Substitutions in a nanobody against an IS3/IS911 family transposase

The target is a Transposase IS3/IS911 family protein from Pseudomonadota.

Target sequence: MTKQRRTFTPEFKREAACLVLDQGYSHAEAARSLGLVESALRRWVNQLQQERGGITPASKALTIVSREVV

Starting nanobody (VHH), numbered sequentially along the chain: QLQLVESGGGLVQAGGSLRLSCTASGRALIMGWFRQGPGKEREFVARIFRGGAITYYADSVKGRFTISRDNAKNTLYLQMNSLKSEDTAVYYCAADKYLTPFDDPDGYSWGKGTRVTVSS

A model of the two together, with the target as the first chain:
């Protein structure tokens, strides 16, 4: 298994969350394939959903989703 | 299955640079590079997801190799800098249309490979 130890950019988090939200993969499938802890991915998915629904997350500066994709 | 065609291999001196390309016959969610050196098993080098923000590298190439892709051209690249004799191998392009775990290669399409030789 490839070790994934790096700072996650907002773009990385968004792309990972989009596997679940836009491409229909389960949290478990996507986390396993990305080498991520499932709870971290679930948090990013929830954050992206909130941003798409118009709710600004507490850590607003770290995600480009609030500005572009929708 | 996707058809994959690698190019850009060749002979290069240690410390030099080389850029590999791989053109796919269609869209792929995941693209990556593997390599097989003389007398060695095939090993992972790097992979990249469609959006370009999810990348993975083998420890042996981190900081020296950069994976990238151009989705408009269905083309994968590997920029190889600071090459070492240990980087001598046949480099294979791999791709999957779906989210297949990297330890399950049955879902991946593979190219025929391009040879890289790093001389001292």
């Amino acid at each position: 298994m490839t070790k994934q130890r790096r700072t996650f950019t907002p773009e990385f988090k968004r792309e990972a969350a989009c596997l679940v939200l836009d491409q229909g993969y389960s949290h478990a499938e996507a986390a396993r394939s990305l080498g991520l802890v499932e709870s971290a991915l679930r948090r990013w998915v929830n954050q992206l959903q909130q941003e798409r629904g118009g709710i600004t997350p507490a850590s607003k500066a770290l995600t480009i989703v609030s500005r572009e994709v929708v | 299955q996707l058809q994959l065609v690698e190019s850009g291999g060749g002979l290069v001196q240690a410390g030099g640079s080389l850029r590999l390309s791989c053109t796919a016959s269609g869209r792929a969610l995941i693209m990556g590079w593997f390599r097989q050196g003389p007398g060695k098993e095939r090993e992972f080098v790097a992979r990249i997801f469609r959006g370009g923000a999810i990348t993975y590298y083998a420890d042996s190439v981190k900081g020296r190799f950069t994976i990238s892709r151009d989705n408009a051209k269905n083309t994968l690249y590997l920029q190889m800098n600071s090459l070492k004799s240990e980087d001598t191998a046949v480099y294979y392009c791999a791709a999957d249309k779906y989210l297949t775990p990297f330890d399950d290669p049955d879902g991946y399409s593979w190219g025929k490979g391009t040879r890289v030789t790093v001389s001292s």

None of these binders has been made or tested; all structures and binding effects are predictions.

1. Against the target, G51N with G52K and Y56Q makes for a worse predicted binder than the starting design, which remains the baseline. In that design, binder Tyr56 rests against target Thr2, Gln4 and Leu34 and hydrogen-bonds to the Leu34 backbone, while the backbone of binder Gly51 bonds to target Glu15. The variant cannot be placed reliably on the target. Losing the aromatic ring or the flexibility of the glycines could each be responsible.

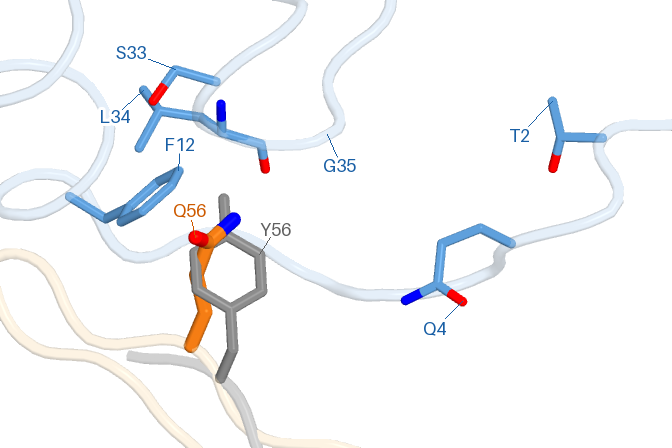
Y56Q, with the old side chain in gray, the new one in orange, and target residues including Thr2, Gln4 and Leu34 in blue. Dashes in these pictures mark polar contacts in a single prediction; the text follows the consensus of the predictions, so the two can differ.

2. I'd call F49L with Y98R and T100P a predicted winner for binding the target. The smaller binder Leu49 keeps the contact that Phe49 has with target Leu34 but not with Leu19, and binder Leu99 loses its contact with target Ala30. Binder positions 98 and 100 only graze the target, before and after. These contacts do not explain the gain. All three substitutions enter the baseline.

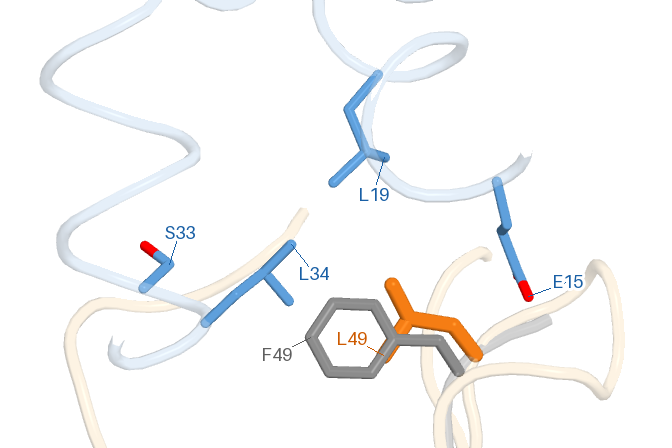
F49L beside target Glu15, Leu19, Ser33 and Leu34.

3. With L49F and P100G, the binder appears in the model to bind the target far less tightly, so the baseline stands. Beforehand, binder Leu49 lies against target Leu34 and binder Pro100 brushes target Ser33; afterward, no dependable arrangement emerges. Since the starting design accommodates Phe49, suspicion falls on Gly100, which may leave the loop too mobile.

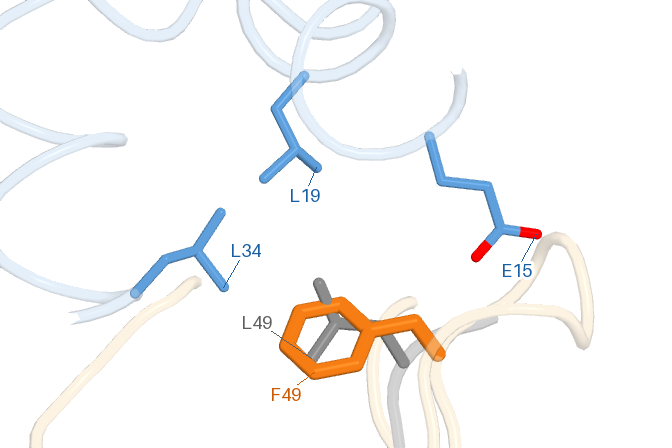
L49F with target Glu15, Leu19 and Leu34.

4. The modelled complex of the target and the binder bearing I54L and F102Y is likely far looser than with the baseline, and neither substitution is kept. Binder Ile54 nestles among target Phe12, Glu15, Ala16 and Leu34, whereas binder Phe102 only skims target Arg32 and Ser33. The variant's position is uncertain. Leucine branches farther from the backbone than isoleucine and may fit this site poorly, though the added hydroxyl at 102 could also matter.

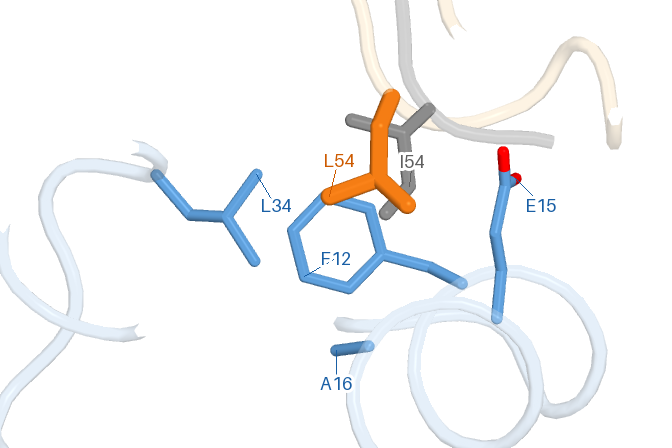
I54L among target Phe12, Glu15, Ala16 and Leu34.

5. The G51A, A53S and R98Y variant shows much poorer predicted binding and is set aside. In the baseline, binder Gly51 and Ala53 hydrogen-bond through their backbones to target Glu15, and Ala53 also leans on target Glu11. Binder Arg98 scarcely reaches target Tyr25. A new methyl at 51 or hydroxyl at 53 might disturb the turn, but there is no trustworthy complex to show it.

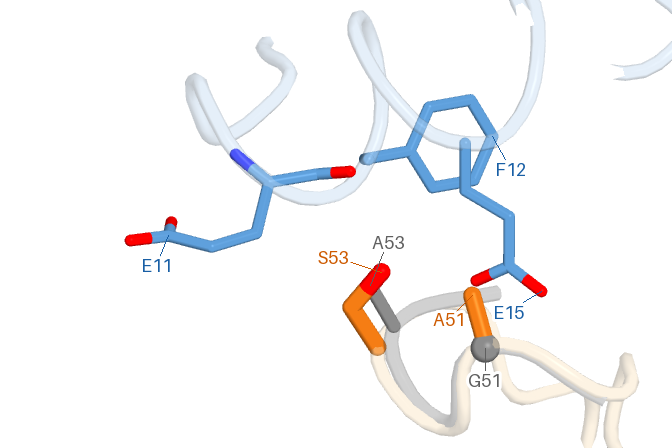
A53S and G51A overlaid on the earlier design's pose, with target Glu11, Phe12 and Glu15.

6. L49K with G52H: a far worse binder by prediction, leaving the baseline as it is. Binder Leu49 contacts target Leu34, and binder Gly52 sits at the fringe of target Glu15. The variant finds no convincing placement. Lysine would bring a charge to a nonpolar contact, and histidine could crowd the turn; either is a plausible cause.

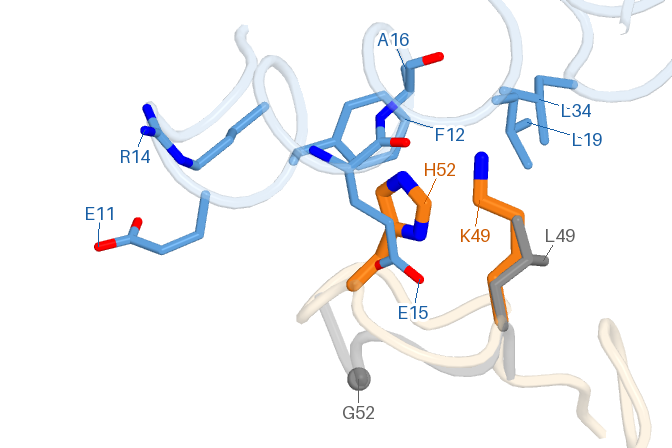
L49K and G52H overlaid on the earlier design's pose, near target Glu15, Leu19 and Leu34.

7. Against the target, I54F with L99V makes for a much worse predicted binder, and both are dropped. Binder Ile54 fills the site by target Phe12 and Ala16, while binder Leu99 lies against target Tyr25, Ser33 and Leu34 and bonds to Tyr25 through its backbone. The new contacts cannot be read with confidence. Phenylalanine may be too bulky for the first site, or valine too short for the second.

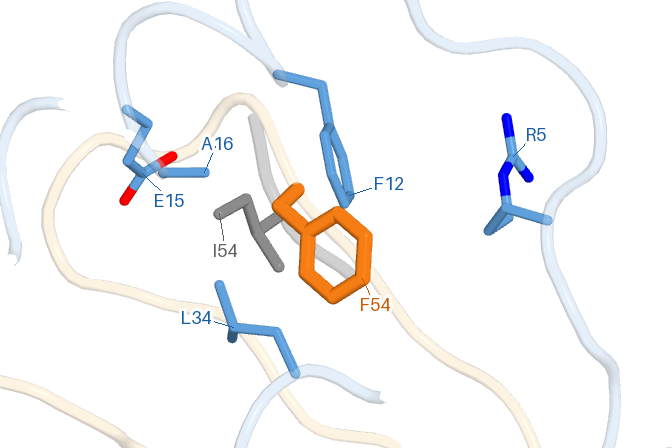
I54F overlaid on the earlier design's pose, among target Phe12, Glu15, Ala16 and Leu34.

8. I'd call F102P with P105I a winner for computed binding to the target, and the pair joins the baseline. Binder Pro102 settles against target Arg32 and Ser33, which Phe102 only skims, and binder Arg98 gains a hydrogen bond to target Tyr25. Binder position 105 has no lasting contact in either form. Because proline restricts the backbone, relocating it may reshape the loop, but neither substitution can be credited alone.

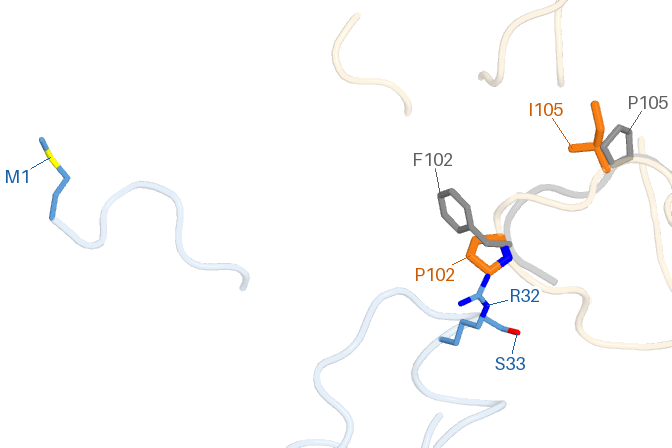
F102P and P105I with target Met1, Arg32 and Ser33.

9. With T55I and D103G, the binder appears in the model to bind the target more tightly, and both are carried forward. Neither position holds a steady contact with the target before or after, so contacts offer no explanation. An indirect effect is possible: isoleucine favors extended strands and might steady neighboring binder Ile54 and Tyr56, while glycine removes a charge and frees the backbone.

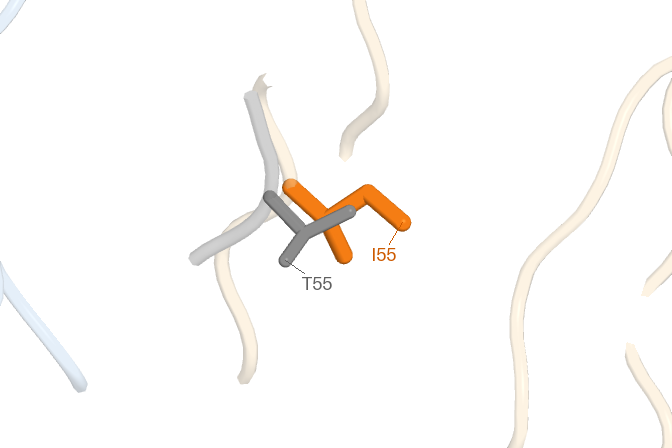
T55I, with no target residue near enough to be drawn.

10. The modelled complex of the target and the binder bearing G51A and R98Y is likely about as tight as with the baseline, which is retained. Binder Ala51 keeps the backbone bond to target Glu15 and adds packing there, while another backbone bond to Glu15 passes from binder Gly52 to Arg50. Binder Tyr98 gives up the hydrogen bonds that Arg98 makes to target Tyr25 and the Gln23 backbone. Gains and losses may cancel. This casts suspicion on A53S in variant 5, although the baseline has since changed.

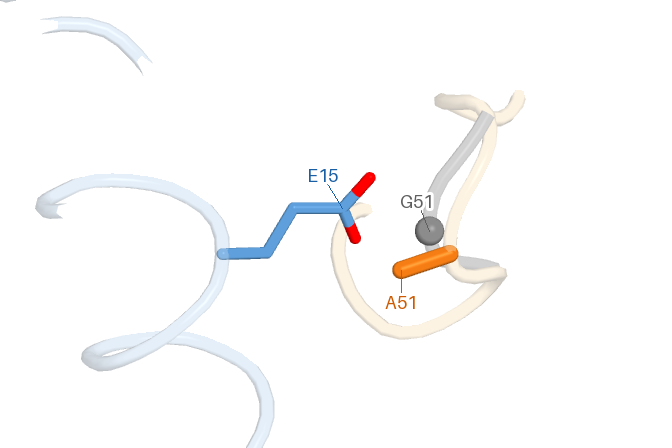
G51A next to target Glu15.

11. The L49I and L99R variant shows far poorer predicted binding and is not kept. In the current baseline, binder Leu49 touches target Leu19 and Leu34, and binder Leu99 meets target Tyr25, Ser33 and Leu34. No reliable complex results for the variant. Arginine's charge probably suits this largely nonpolar patch badly, and the different branching of isoleucine may contribute.

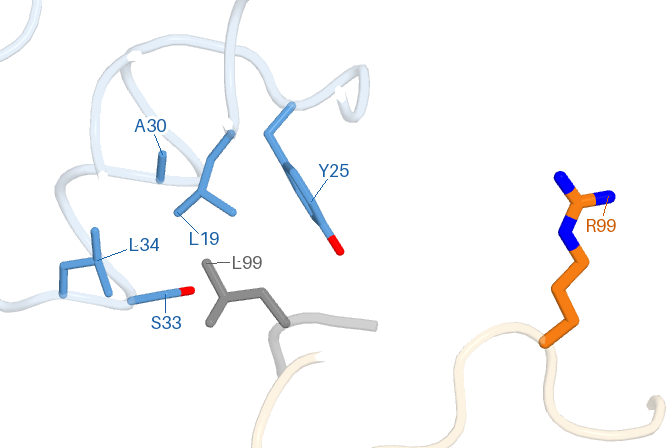
L99R overlaid on the earlier design's pose, with target Leu19, Tyr25, Ala30, Ser33 and Leu34.

12. P100R with P102F: a better predicted binder, and the new baseline. Binder Arg100 only brushes target Ser33, losing the backbone hydrogen bond made by Pro100. Binder position 102 trades contact with target Arg32 for contact with Met1, whose flexible, sulfur-bearing side chain suits an aromatic ring. Exchanges at 102 in both directions have now accompanied gains, so its preference may depend on the rest of the loop, or the partner substitutions may matter more.

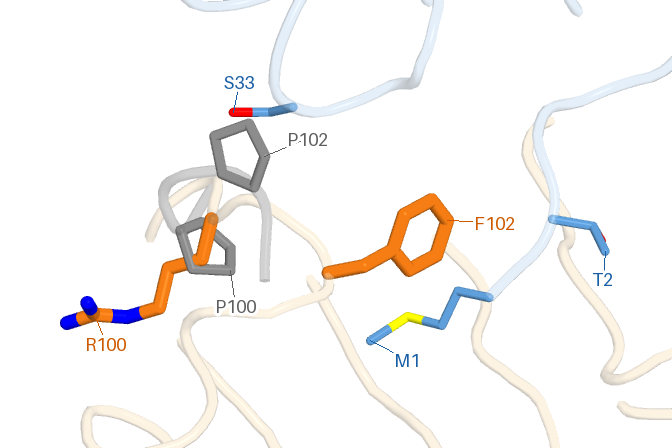
P102F and P100R, with the old binder overlaid on the new pose, near target Met1, Thr2 and Ser33.

13. Against the target, G51K with P101Y makes for a far worse binder in the prediction, so the baseline holds. Binder Gly51 offers its backbone to target Glu15, and binder Pro101 lightly touches target Ser33; the variant's placement is unresolved. Lysine might seem a natural partner for glutamate, but a long side chain may not fit where alanine does. Removing the proline could also unsettle the other loop.

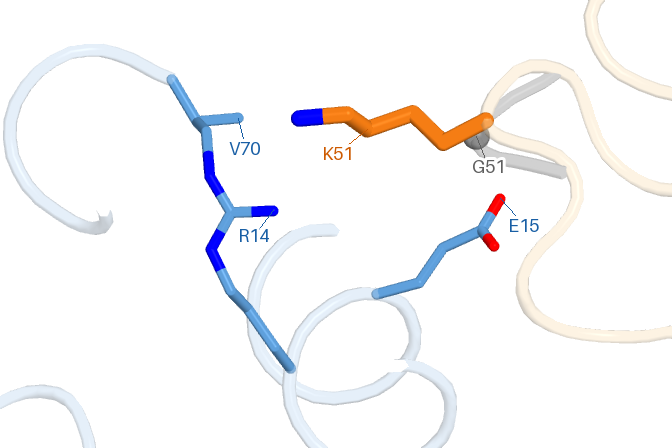
G51K overlaid on the earlier design's pose, with target Arg14, Glu15 and Val70.

14. I'd call A53S with I55T and R100G a loser by a wide margin for predicted binding, and none is adopted. Of the original residues, only binder Ala53 engages the target substantially, at Glu11 and Glu15. The variant yields no credible arrangement. Ser53 recurs from variant 5 and Gly100 from variant 3, both large setbacks, and Thr55 undoes part of variant 9, so all three are suspects.

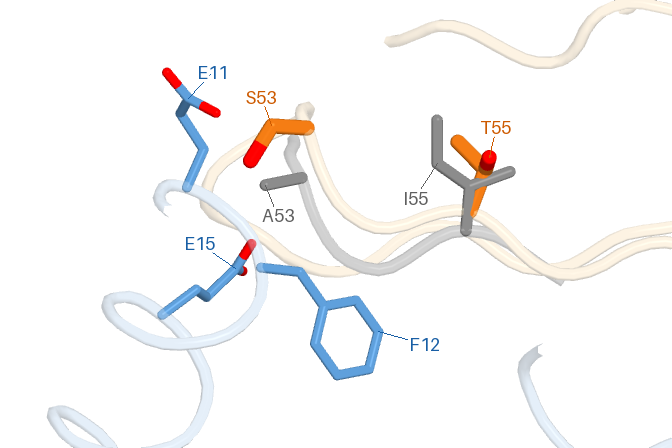
A53S and I55T overlaid on the earlier design's pose, with target Glu11, Phe12 and Glu15.

15. With L99W and F102S, the binder appears in the model to bind the target much less tightly, and the baseline is unchanged. Binder Trp99 keeps leucine's contacts with target Tyr25, Ala30 and Ser33 and also reaches Leu19 and Leu34, while binder Ser102 loses target Met1. The binder shifts, and its Arg47 and Tyr56 lose their hydrogen bonds to the target backbone at Ser33 and Leu34. The large ring may gain local packing at the expense of alignment elsewhere.

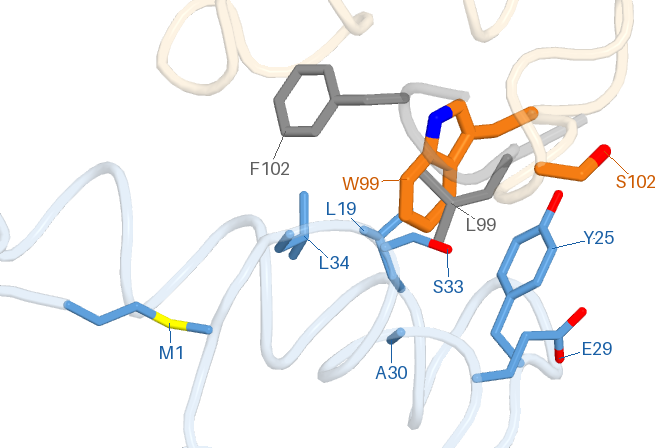
L99W and F102S with target Met1, Leu19, Tyr25, Ala30, Ser33 and Leu34.

16. The modelled complex of the target and the binder bearing R47F and L99K is likely much looser than with the baseline, so both are discarded. The variant has no well-defined placement. Phenylalanine's side chain cannot replace the hydrogen bond from binder Arg47 to the backbone of target Ser33, and lysine would put a charge where binder Leu99 meets target Tyr25 and Ala30. Either could account for the loss.

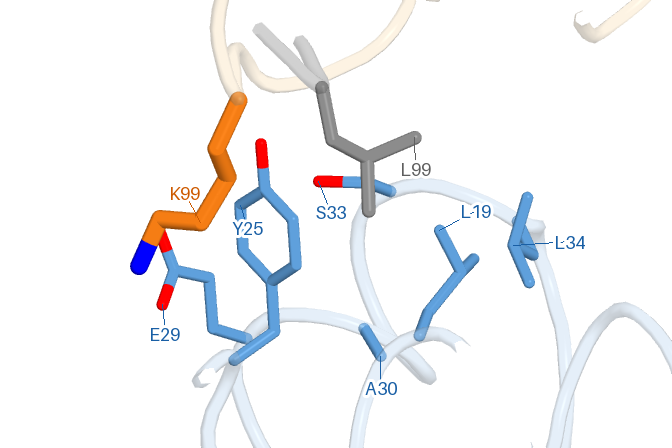
L99K overlaid on the earlier design's pose, near target Tyr25, Glu29, Ala30 and Ser33.

17. The R47L and L99V variant shows poorer predicted binding and is not carried forward. Binder Leu47 loses arginine's bond to target Ser33 and only grazes target Met1. Binder Val99 retains the backbone bond to target Tyr25 but none of leucine's packing, which suggests it is too short. Binder Tyr56 also stops packing against target Leu34. New contacts from binder Arg98 and Pro101 apparently do not compensate.

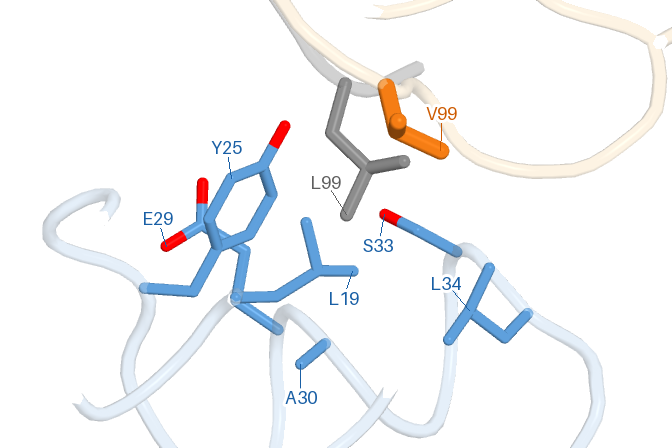
L99V with target Leu19, Tyr25, Ala30, Ser33 and Leu34.

The best design overall is variant 12, which has a confidently modelled interface and is predicted to bind far better than the start. It carries F49L, T55I, Y98R, T100R, D103G and P105I, with position 102 back at phenylalanine.

Final sequence: QLQLVESGGGLVQAGGSLRLSCTASGRALIMGWFRQGPGKEREFVARILRGGAIIYYADSVKGRFTISRDNAKNTLYLQMNSLKSEDTAVYYCAADKRLRPFGDIDGYSWGKGTRVTVSS

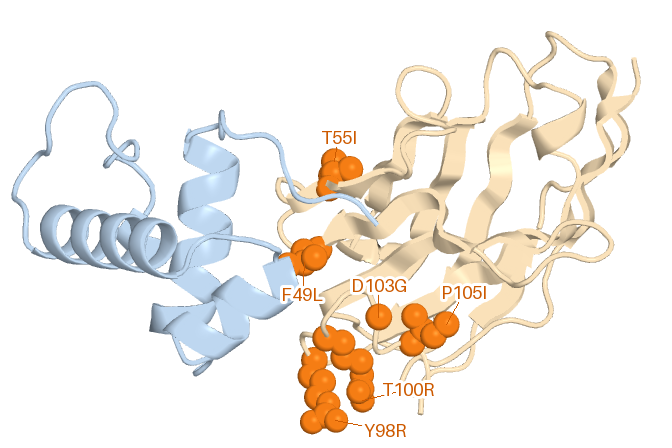
The whole final complex, with the target in pale blue, the binder in pale orange, and side chains that differ from the start as orange spheres.

The predictions favor a binder that keeps two aliphatic anchors: Ile54 against target Phe12, Glu15, Ala16 and Leu34, and Leu99 against target Tyr25, Ala30 and Ser33. They favor small residues at binder positions 51 to 53, whose backbones hydrogen-bond to target Glu15. Binder Arg47 and Tyr56 supply hydrogen bonds to the target backbone at Ser33 and Leu34. Nonpolar side chains complete the interface, with binder Leu29 on target Leu19 and Tyr25, and binder Phe102 on target Met1.

The predicted gains come from around this core, at binder positions 49 and 55 and in the loop spanning 98 to 105, often with little direct contact. Because every variant combines substitutions, preferences at single positions remain inferences. With that caution, the predictions disfavor resizing or reshaping either anchor, a positive charge at 49 or 99, large side chains at 51 or 52, serine at 53, glycine at 100, and replacing Arg47 or Tyr56.